The target is a protein from Fusobacterium annotated as serine hydroxymethyltransferase, possibly just one domain of it. The binder is a nanobody.

Target sequence: MKWKNKDNGGDIMIKDLKAQAEKAINEVNFRYSRGMKFFLEDLMAVQVCLNETNYSSFKGYLSNKLQNEKIAVPTWINGKKGFMKKY

Starting nanobody: EVQLVESGGGLVQPGGSLRLSCAASDYDSDIFLMGWYRQAPGKGREFVAAINVGGSTAYADSVKGRFTISRDNSKNTVYLQMNSLRAEDTAVYYCAANERGSPRPDYWGQGTQVTVSS

Structure prediction before any mutation:
Amino acid sequence: MKWKNKDNGGDIMIKDLKAQAEKAINEVNFRYSRGMKFFLEDLMAVQVCLNETNYSSFKGYLSNKLQNEKIAVPTWINGKKGFMKKY
Amino acid sequence: EVQLVESGGGLVQPGGSLRLSCAASDYDSDIFLMGWYRQAPGKGREFVAAINVGGSTAYADSVKGRFTISRDNSKNTVYLQMNSLRAEDTAVYYCAANERGSPRPDYWGQGTQVTVSS
């Protein structure tokens, strides 16, 4: 059974998504040890999860930031794509 | 796969409180988001509240300040504390869960009736 998202204006919140991704980066830097595995969904605010466009945009942006800043690398976790803290 | 079992519904007077529970019964689940939705007679199903594995929450405006979602640290159970209940809160309340990679609920509970009436 599918349900409707109530948030239909998520694209206008792009700078809020970038700010949330920066908070996620800080969380990984402060709280995660080298070798710790995680999923990007673990770092999403619930409001991001409730809108499919925001969900996809956040994942893309955070994935790129983690890799470009050499914070984490893609890894497989039980058949799903996740990340591992590099340094 | 994942089975969601709700409990805690019932009949309560206006201004009263109820606490709903939802237990997930699958050990290999990849759940990152759990929440509550409700459906009143003759209406569509609407979002109530959700919590993720990191503890972030969201609420519908109609329940902010009255309802609180929380999660057991074991990560198997979520709760919805409903205070200051009103007649318009009368509905079947459904627990729902998302697997990682899924922006929509993959699993739904059977629903538990909440009735707010004198």
């Amino acid at each position: 059974m599918k349900w409707k998202n109530k948030d239909n204006g998520g694209d206008i919140m792009i700078k809020d998504l970038k700010a949330q991704a920066e908070k996620a980066i800080n969380e990984v830097n402060f709280r995660y040890s080298r070798g710790m595995k995680f999923f990007l969904e673990d770092l999403m605010a619930v409001q991001v999860c409730l809108n499919e466009t925001n969900y996809s945009s956040f994942k893309g942006y955070l994935s790129n930031k983690l890799q470009n800043e050499k914070i984490a690398v893609p890894t497989w976790i039980n058949g799903k794509k996740g990340f591992m803290k590099k340094y | 796969e994942v089975q969601l079992v709700e409990s805690g519904g019932g009949l309560v007077q206006p201004g009263g409180s109820l606490r709903l529970s939802c237990a997930a019964s699958d050990y290999d689940s990849d759940i990152f988001l759990m929440g509550w939705y409700r459906q009143a007679p003759g209406k569509g199903r609407e979002f109530v509240a959700a919590i993720n594995v990191g503890g972030s929450t969201a609420y519908a405006d109609s329940v902010k300040g009255r309802f609180t979602i929380s999660r057991d640290n074991s990560k198997n159970t979520v709760y919805l504390q409903m205070n200051s209940l009103r007649a318009e809160d009368t509905a079947v309340y459904y627990c729902a869960a998302n697997e990682r990679g899924s922006p929509r609920p993959d699993y739904w509970g059977q629903g538990t009736q909440v009735t707010v009436s004198s």

The site centres on a largely helical stretch of the target from F39 to K59, together with K80 on a strand. It mixes hydrophobic side chains (V46, L50, Y55) with acidic ones (E41, D42, E52). Numbering runs sequentially along each chain and follows no antibody scheme. All structures and binding effects here are computed predictions, not experimental results.

Q: The binder's P103, in CDR3, rests against target E52 and Y55. Is P103D predicted to be tolerated without loss of affinity?

A: No, predicted affinity falls, and the mutant has no reliable pose. Aspartate probably suffers from bringing a negative charge near target E52 while offering little surface to Y55.

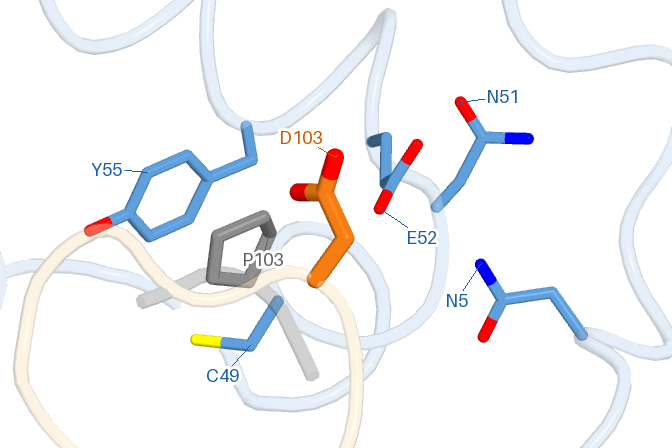
P103D overlaid on the earlier pose near target E52 and Y55, with the old side chain gray, the new one orange and target residues blue. Here and below, any dashes link polar atoms that lie close in one sampled model; the description keeps to bonds found in a majority of the models.

Q: In CDR3, the backbone of G101 hydrogen-bonds to target E41 and Y55, and that of S102 to Y55. If we swap in G101K+S102A, does the modelled binder hold on any differently?

A: Yes, its predicted hold is far weaker, and its placement becomes uncertain. Replacing glycine may disturb a backbone shape that these bonds need, though the two mutations cannot be judged separately.

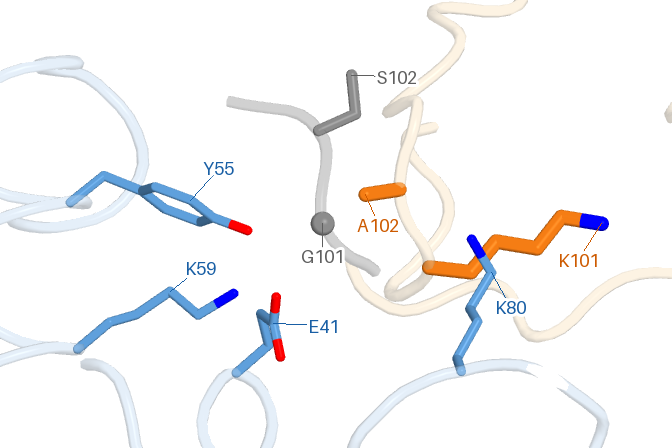
G101K+S102A overlaid on the earlier pose, with target E41, Y55, K59 and K80.

Q: N52 in CDR2 hydrogen-bonds to the backbone of target M44 and touches V46, while D106 in CDR3 makes no lasting contact. In the model, does N52F+D106T tighten or loosen the complex?

A: It loosens the modelled complex, leaving no trustworthy pose. A phenylalanine side chain cannot donate the hydrogen bond, which is a plausible cause, but D106T may contribute.

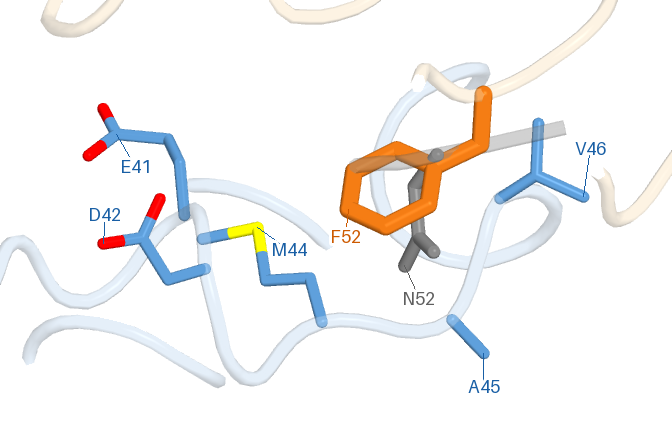
N52F beside target E41, D42, M44 and V46.

Q: F32 in CDR1 lies against target E41, C49 and Y55. True or false: F32R would boost predicted affinity.

A: False; predicted affinity goes down, and no clear binding arrangement emerges. Arginine could in principle pair with target E41, but this spot seems to suit a flat, nonpolar ring better.

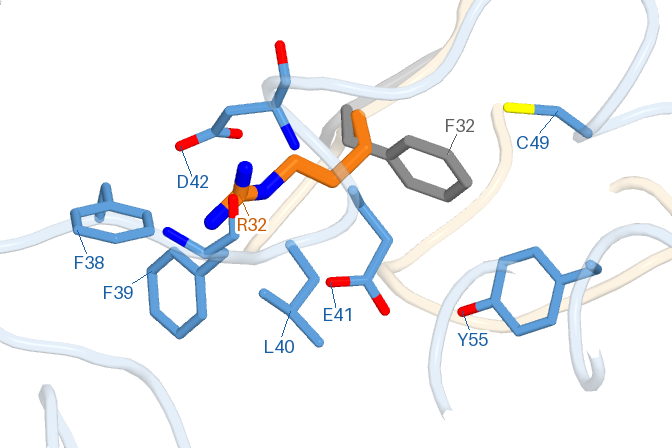
F32R overlaid on the earlier pose, with target E41, C49 and Y55.

Q: S56 in CDR2 only grazes target M44, A45 and V46. Is predicted binding preserved, improved or reduced following S56K?

A: Greatly reduced, with no dependable pose. Such light contacts do not explain so large a loss, though a long, charged side chain may fit poorly beside these nonpolar residues.

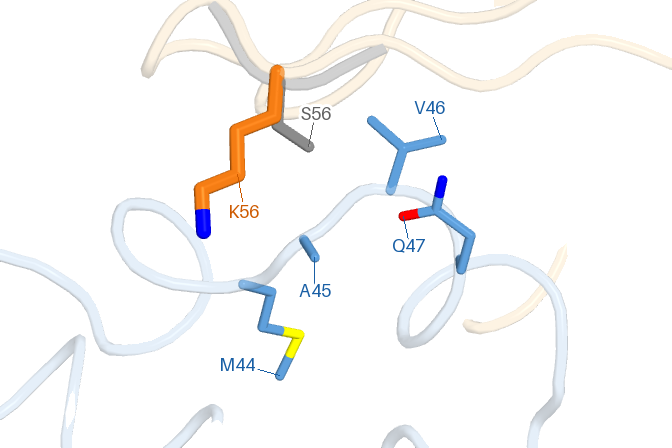
S56K overlaid on the earlier pose, with target M44, A45 and V46.

Q: Back in CDR3, P103 sits against target E52 and Y55. Does the model tolerate P103L without loss of affinity?

A: No, predicted affinity drops and the pose is unresolved. Leucine is uncharged, so repulsion cannot be the whole story at this position. It may lose proline's hold on the loop's shape without fitting the target well enough to compensate.

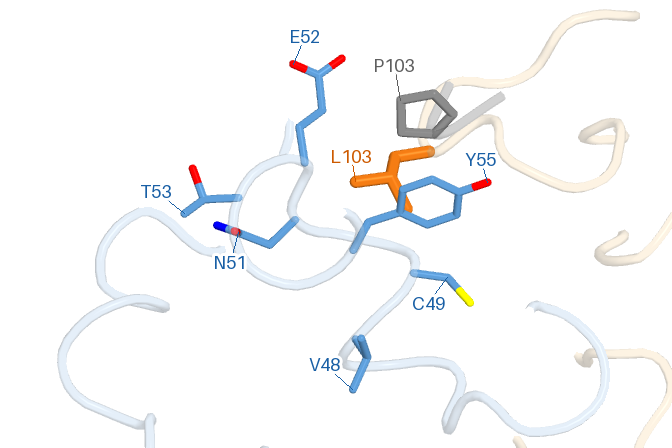
P103L overlaid on the earlier pose, with target C49, N51, E52 and Y55.

Q: A50 in CDR2 brushes target V46. With A50I swapped in, is the binder expected to hold on any differently?

A: Yes, it is expected to hold on far less well, and the model cannot place it with confidence. Isoleucine matches valine chemically, but there may be too little room for its branched side chain.

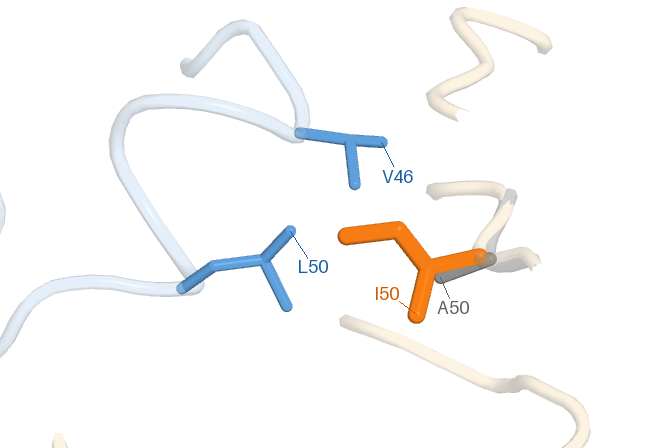
A50I overlaid on the earlier pose, with target V46 and L50.

Q: N98 in CDR3 has no persistent contact with the target. Does N98K tighten or loosen the computed complex?

A: It tightens the computed complex, and this mutant becomes the best design so far. The pose shifts, and K98 hydrogen-bonds to the backbone of target C49. Lysine's length probably lets its amino group reach a carbonyl that asparagine cannot.

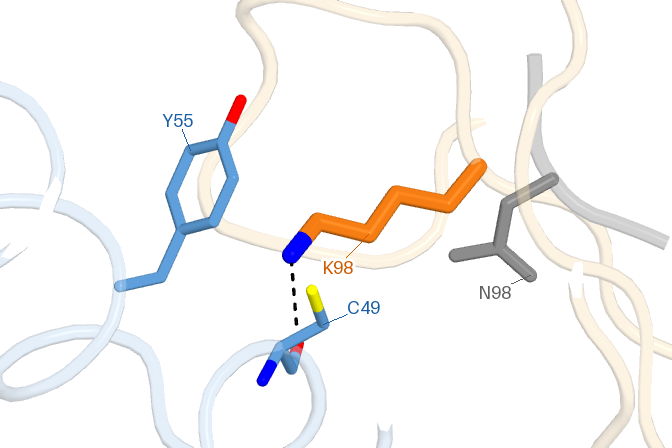
N98K beside target C49 and Y55.

Q: The binder's A58, in CDR2, nestles against target V46 and Q47. True or false: adding A58L would raise predicted affinity.

A: False; predicted affinity falls sharply, with no convincing pose. As at binder position 50, the likely trouble is a larger side chain crowding the surface around target V46.

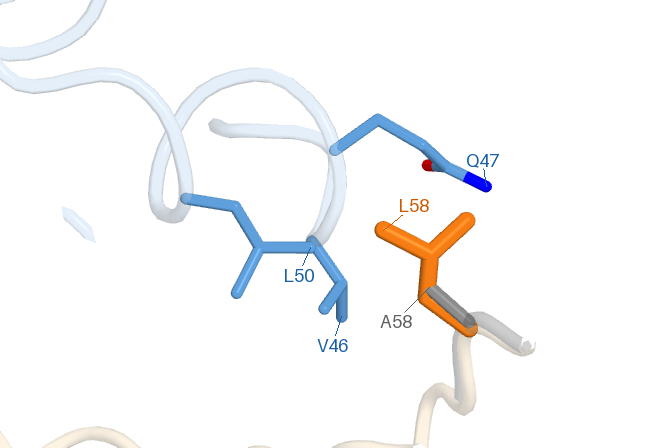
A58L overlaid on the earlier pose, with target V46, Q47 and L50.

Q: The binder's K98 hydrogen-bonds to the backbone of target C49. Is modelled binding preserved, improved or reduced following K98W?

A: Modelled binding is much reduced, and the binder finds no settled position. A rigid, bulky indole probably cannot reach the backbone as the slender lysine does.

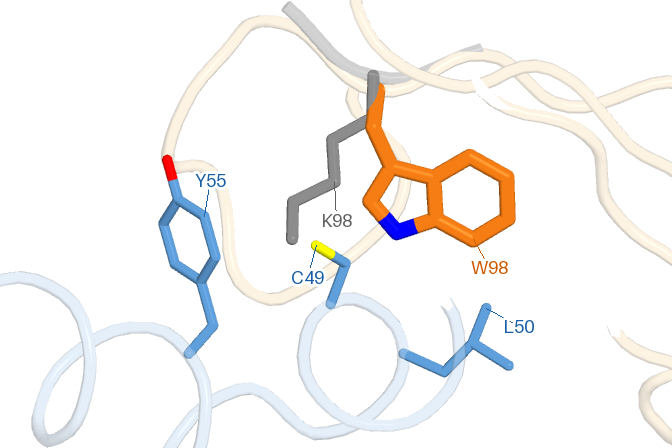
K98W overlaid on the earlier pose, with target C49, L50 and Y55.

Q: Take K98 again, with its bond to target C49. Is K98F tolerated without loss of predicted affinity?

A: No, the predicted loss is large, and the pose is again uncertain. Neither aromatic residue substitutes for lysine, suggesting that in this design the position favors a flexible, polar side chain.

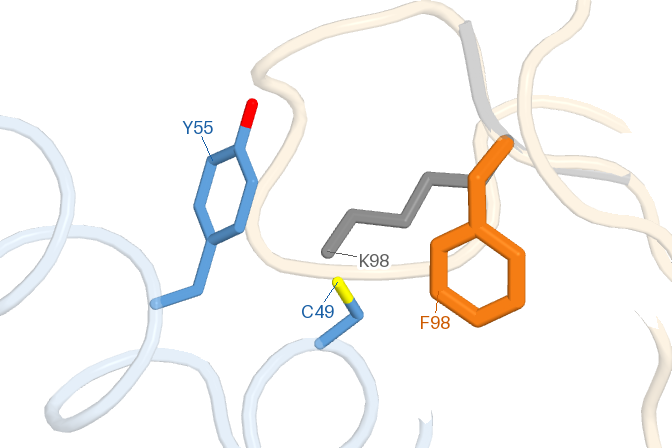
K98F overlaid on the earlier pose, with target C49 and Y55.

Q: In CDR3, R100 touches target F39 and E41 and forms a salt bridge with D42, while P103 contacts target E52 and Y55. If we swap in R100F+P103F, does the predicted hold change?

A: Yes, the binder is predicted to hold on better, and both mutations join N98K in the best design so far. F100 gives up the salt bridge but stays against target F39 and E41, while F103 spreads across target L50, N51, E52 and Y55.

The pose shifts too. The binder's E99 gains a salt bridge with target K80, and S102 gains a backbone hydrogen bond to Y55. Meanwhile K98 loses its bond to target C49, G101 its bond to Y55, and R104 its packing against E52. Broad aromatic contact may outweigh these losses, and a ring could cover surface that leucine at 103 could not, but neither mutation can take the credit alone.

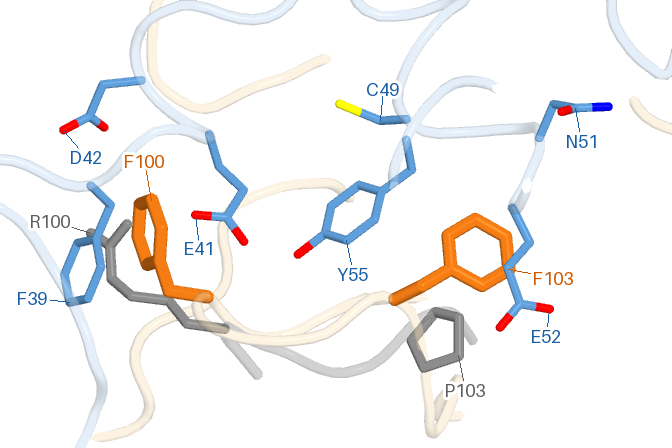
R100F+P103F with target F39, E41, D42, N51, E52 and Y55.

Q: E99 in CDR3 now forms a salt bridge with target K80. In the model, does E99W tighten or loosen the complex?

A: It loosens the modelled complex greatly. W99 makes no lasting contact, the binder's A58 leaves target Q47, and S102 loses its bond to Y55. The binder's A96, K98 and D106 pick up contacts with target W3, but these apparently cannot make up for the lost charge pair and other contacts.

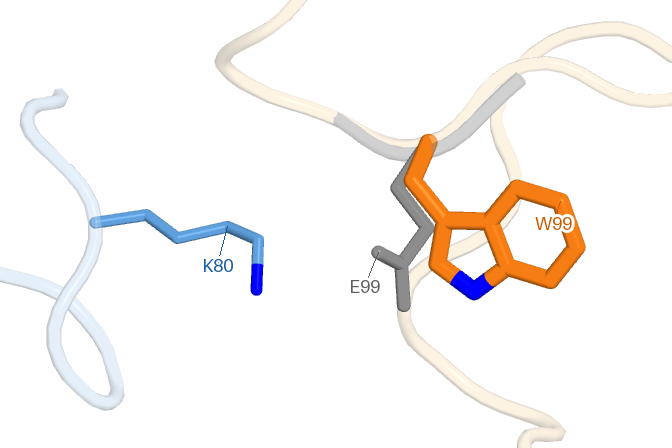
E99W beside target K80.

Q: In the current pose, F32 in CDR1 presses on target E41 and C49. True or false: F32M would boost computed affinity.

A: False; computed affinity goes down steeply. M32 touches the same two residues, so the contacts alone do not explain it. Together with F32R, the result suggests that the ring's shape or rigidity matters.

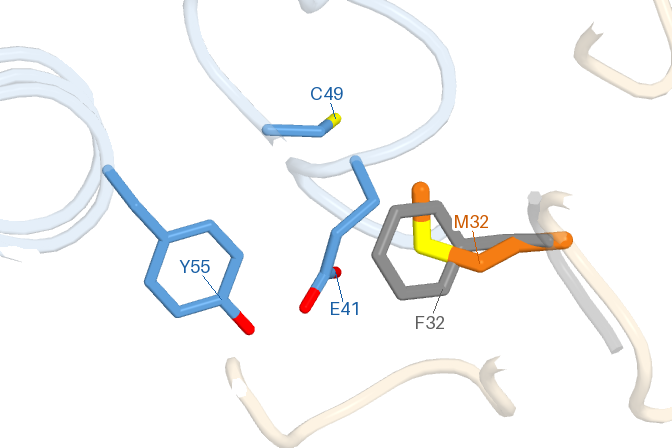
F32M with target E41, C49 and Y55.

Q: The binder's F103 covers target L50, N51, E52 and Y55. Is predicted binding preserved, improved or reduced following F103T?

A: Strongly reduced, and no reliable pose remains. Threonine is probably too small to span this patch. This single mutation supports a role for F103 in the current design, though it leaves the contribution of F100 unknown.

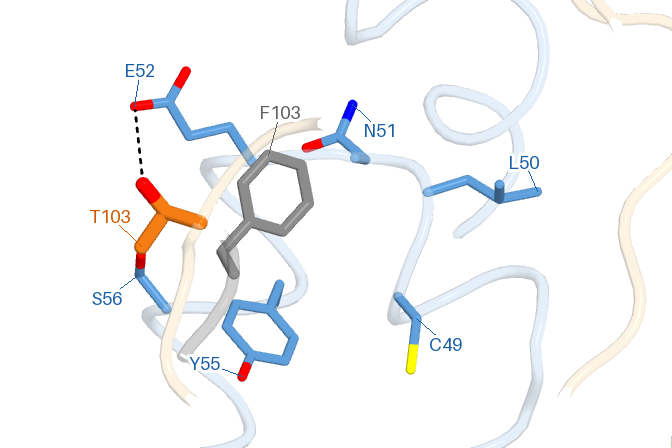
F103T with target L50, N51, E52 and Y55.

Q: N52 in CDR2 still bonds to the backbone of target M44 and touches V46. Is N52K predicted to be tolerated without loss of affinity?

A: Yes, and predicted affinity even improves, so N52K is carried into the best design so far. K52 keeps both contacts and adds hydrogen bonds to the backbones of target E41 and D42. Its amino group can donate to several carbonyls at once, which likely suits this spot and is something phenylalanine cannot do.

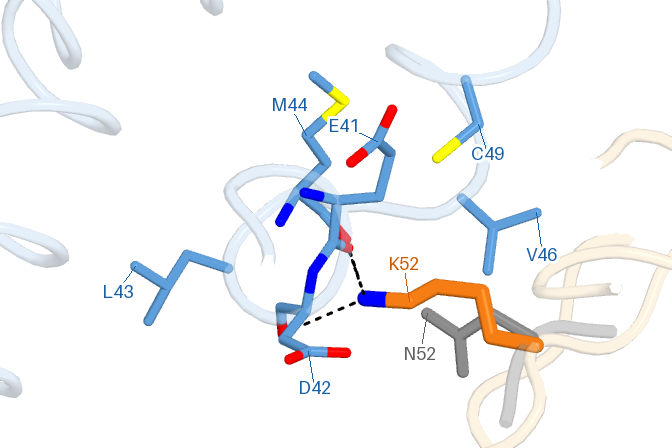
N52K with target E41, D42, M44 and V46.

Q: The backbone of G101 in CDR3 now hydrogen-bonds to target E41 and K59. With G101N swapped in, does the modelled binder hold on any differently?

A: Yes, its predicted hold is much weaker. N101 keeps the backbone bond to target E41 and bonds to K59 and the backbone of K81, while the binder's F32 and K98 gain contact with target Y55. However, S102 loses its bond to Y55, and F103 slips off target L50 and N51. As with G101K+S102A, a side chain here may distort the loop, costing more than any new bonds return.

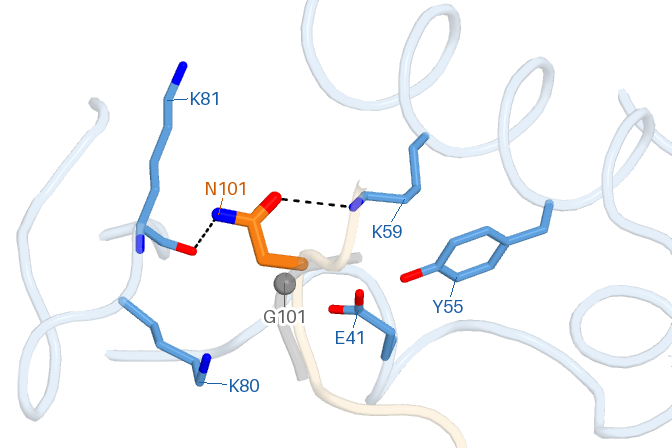
G101N with target E41, Y55, K59 and K81.

The best design overall carries N52K+N98K+R100F+P103F. It is predicted to bind far better than the starting nanobody, and its interface is modelled with confidence.

Final sequence: EVQLVESGGGLVQPGGSLRLSCAASDYDSDIFLMGWYRQAPGKGREFVAAIKVGGSTAYADSVKGRFTISRDNSKNTVYLQMNSLRAEDTAVYYCAAKEFGSFRPDYWGQGTQVTVSS

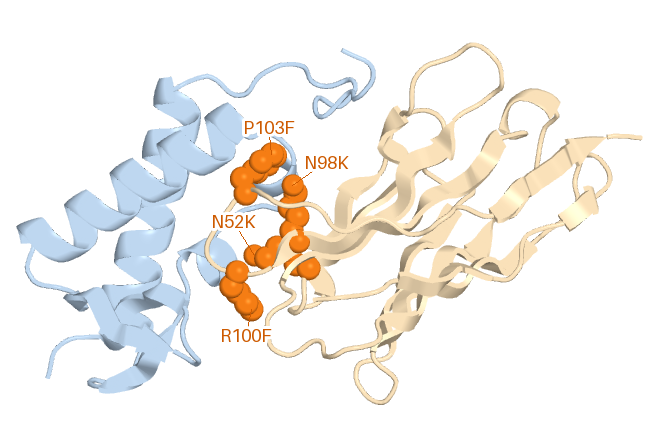
The whole final complex, with the target pale blue, the binder pale orange and the side chains that differ from the start as orange spheres.

Against this target, the predictions favor aromatic rings on the binder's loops: F32 against target E41 and C49, F103 across L50, N51, E52 and Y55, and F100 against F39 and E41, although F100 is never tested alone. They favor lysine at binder position 52, donating hydrogen bonds to the target backbone at E41, D42 and M44. Lysine is also preferred at 98, though its bond to target C49 does not survive into the final pose.

The binder's G101 and S102 supply backbone bonds to target E41, K59 and Y55. E99 stays against target K80, and R104 forms a salt bridge with E52. Further contacts, not probed by mutation, come from the binder's D30 on target K80 and its framework residues Y37 and F47 on W3 and L50.

The predictions argue against enlarging the binder's A50, S56 or A58 near target V46, replacing G101 or F32, placing an aromatic at 98 or tryptophan at 99, and putting aspartate, leucine or threonine at 103. They favor new contacts only where the existing fit of CDR3 is kept or improved.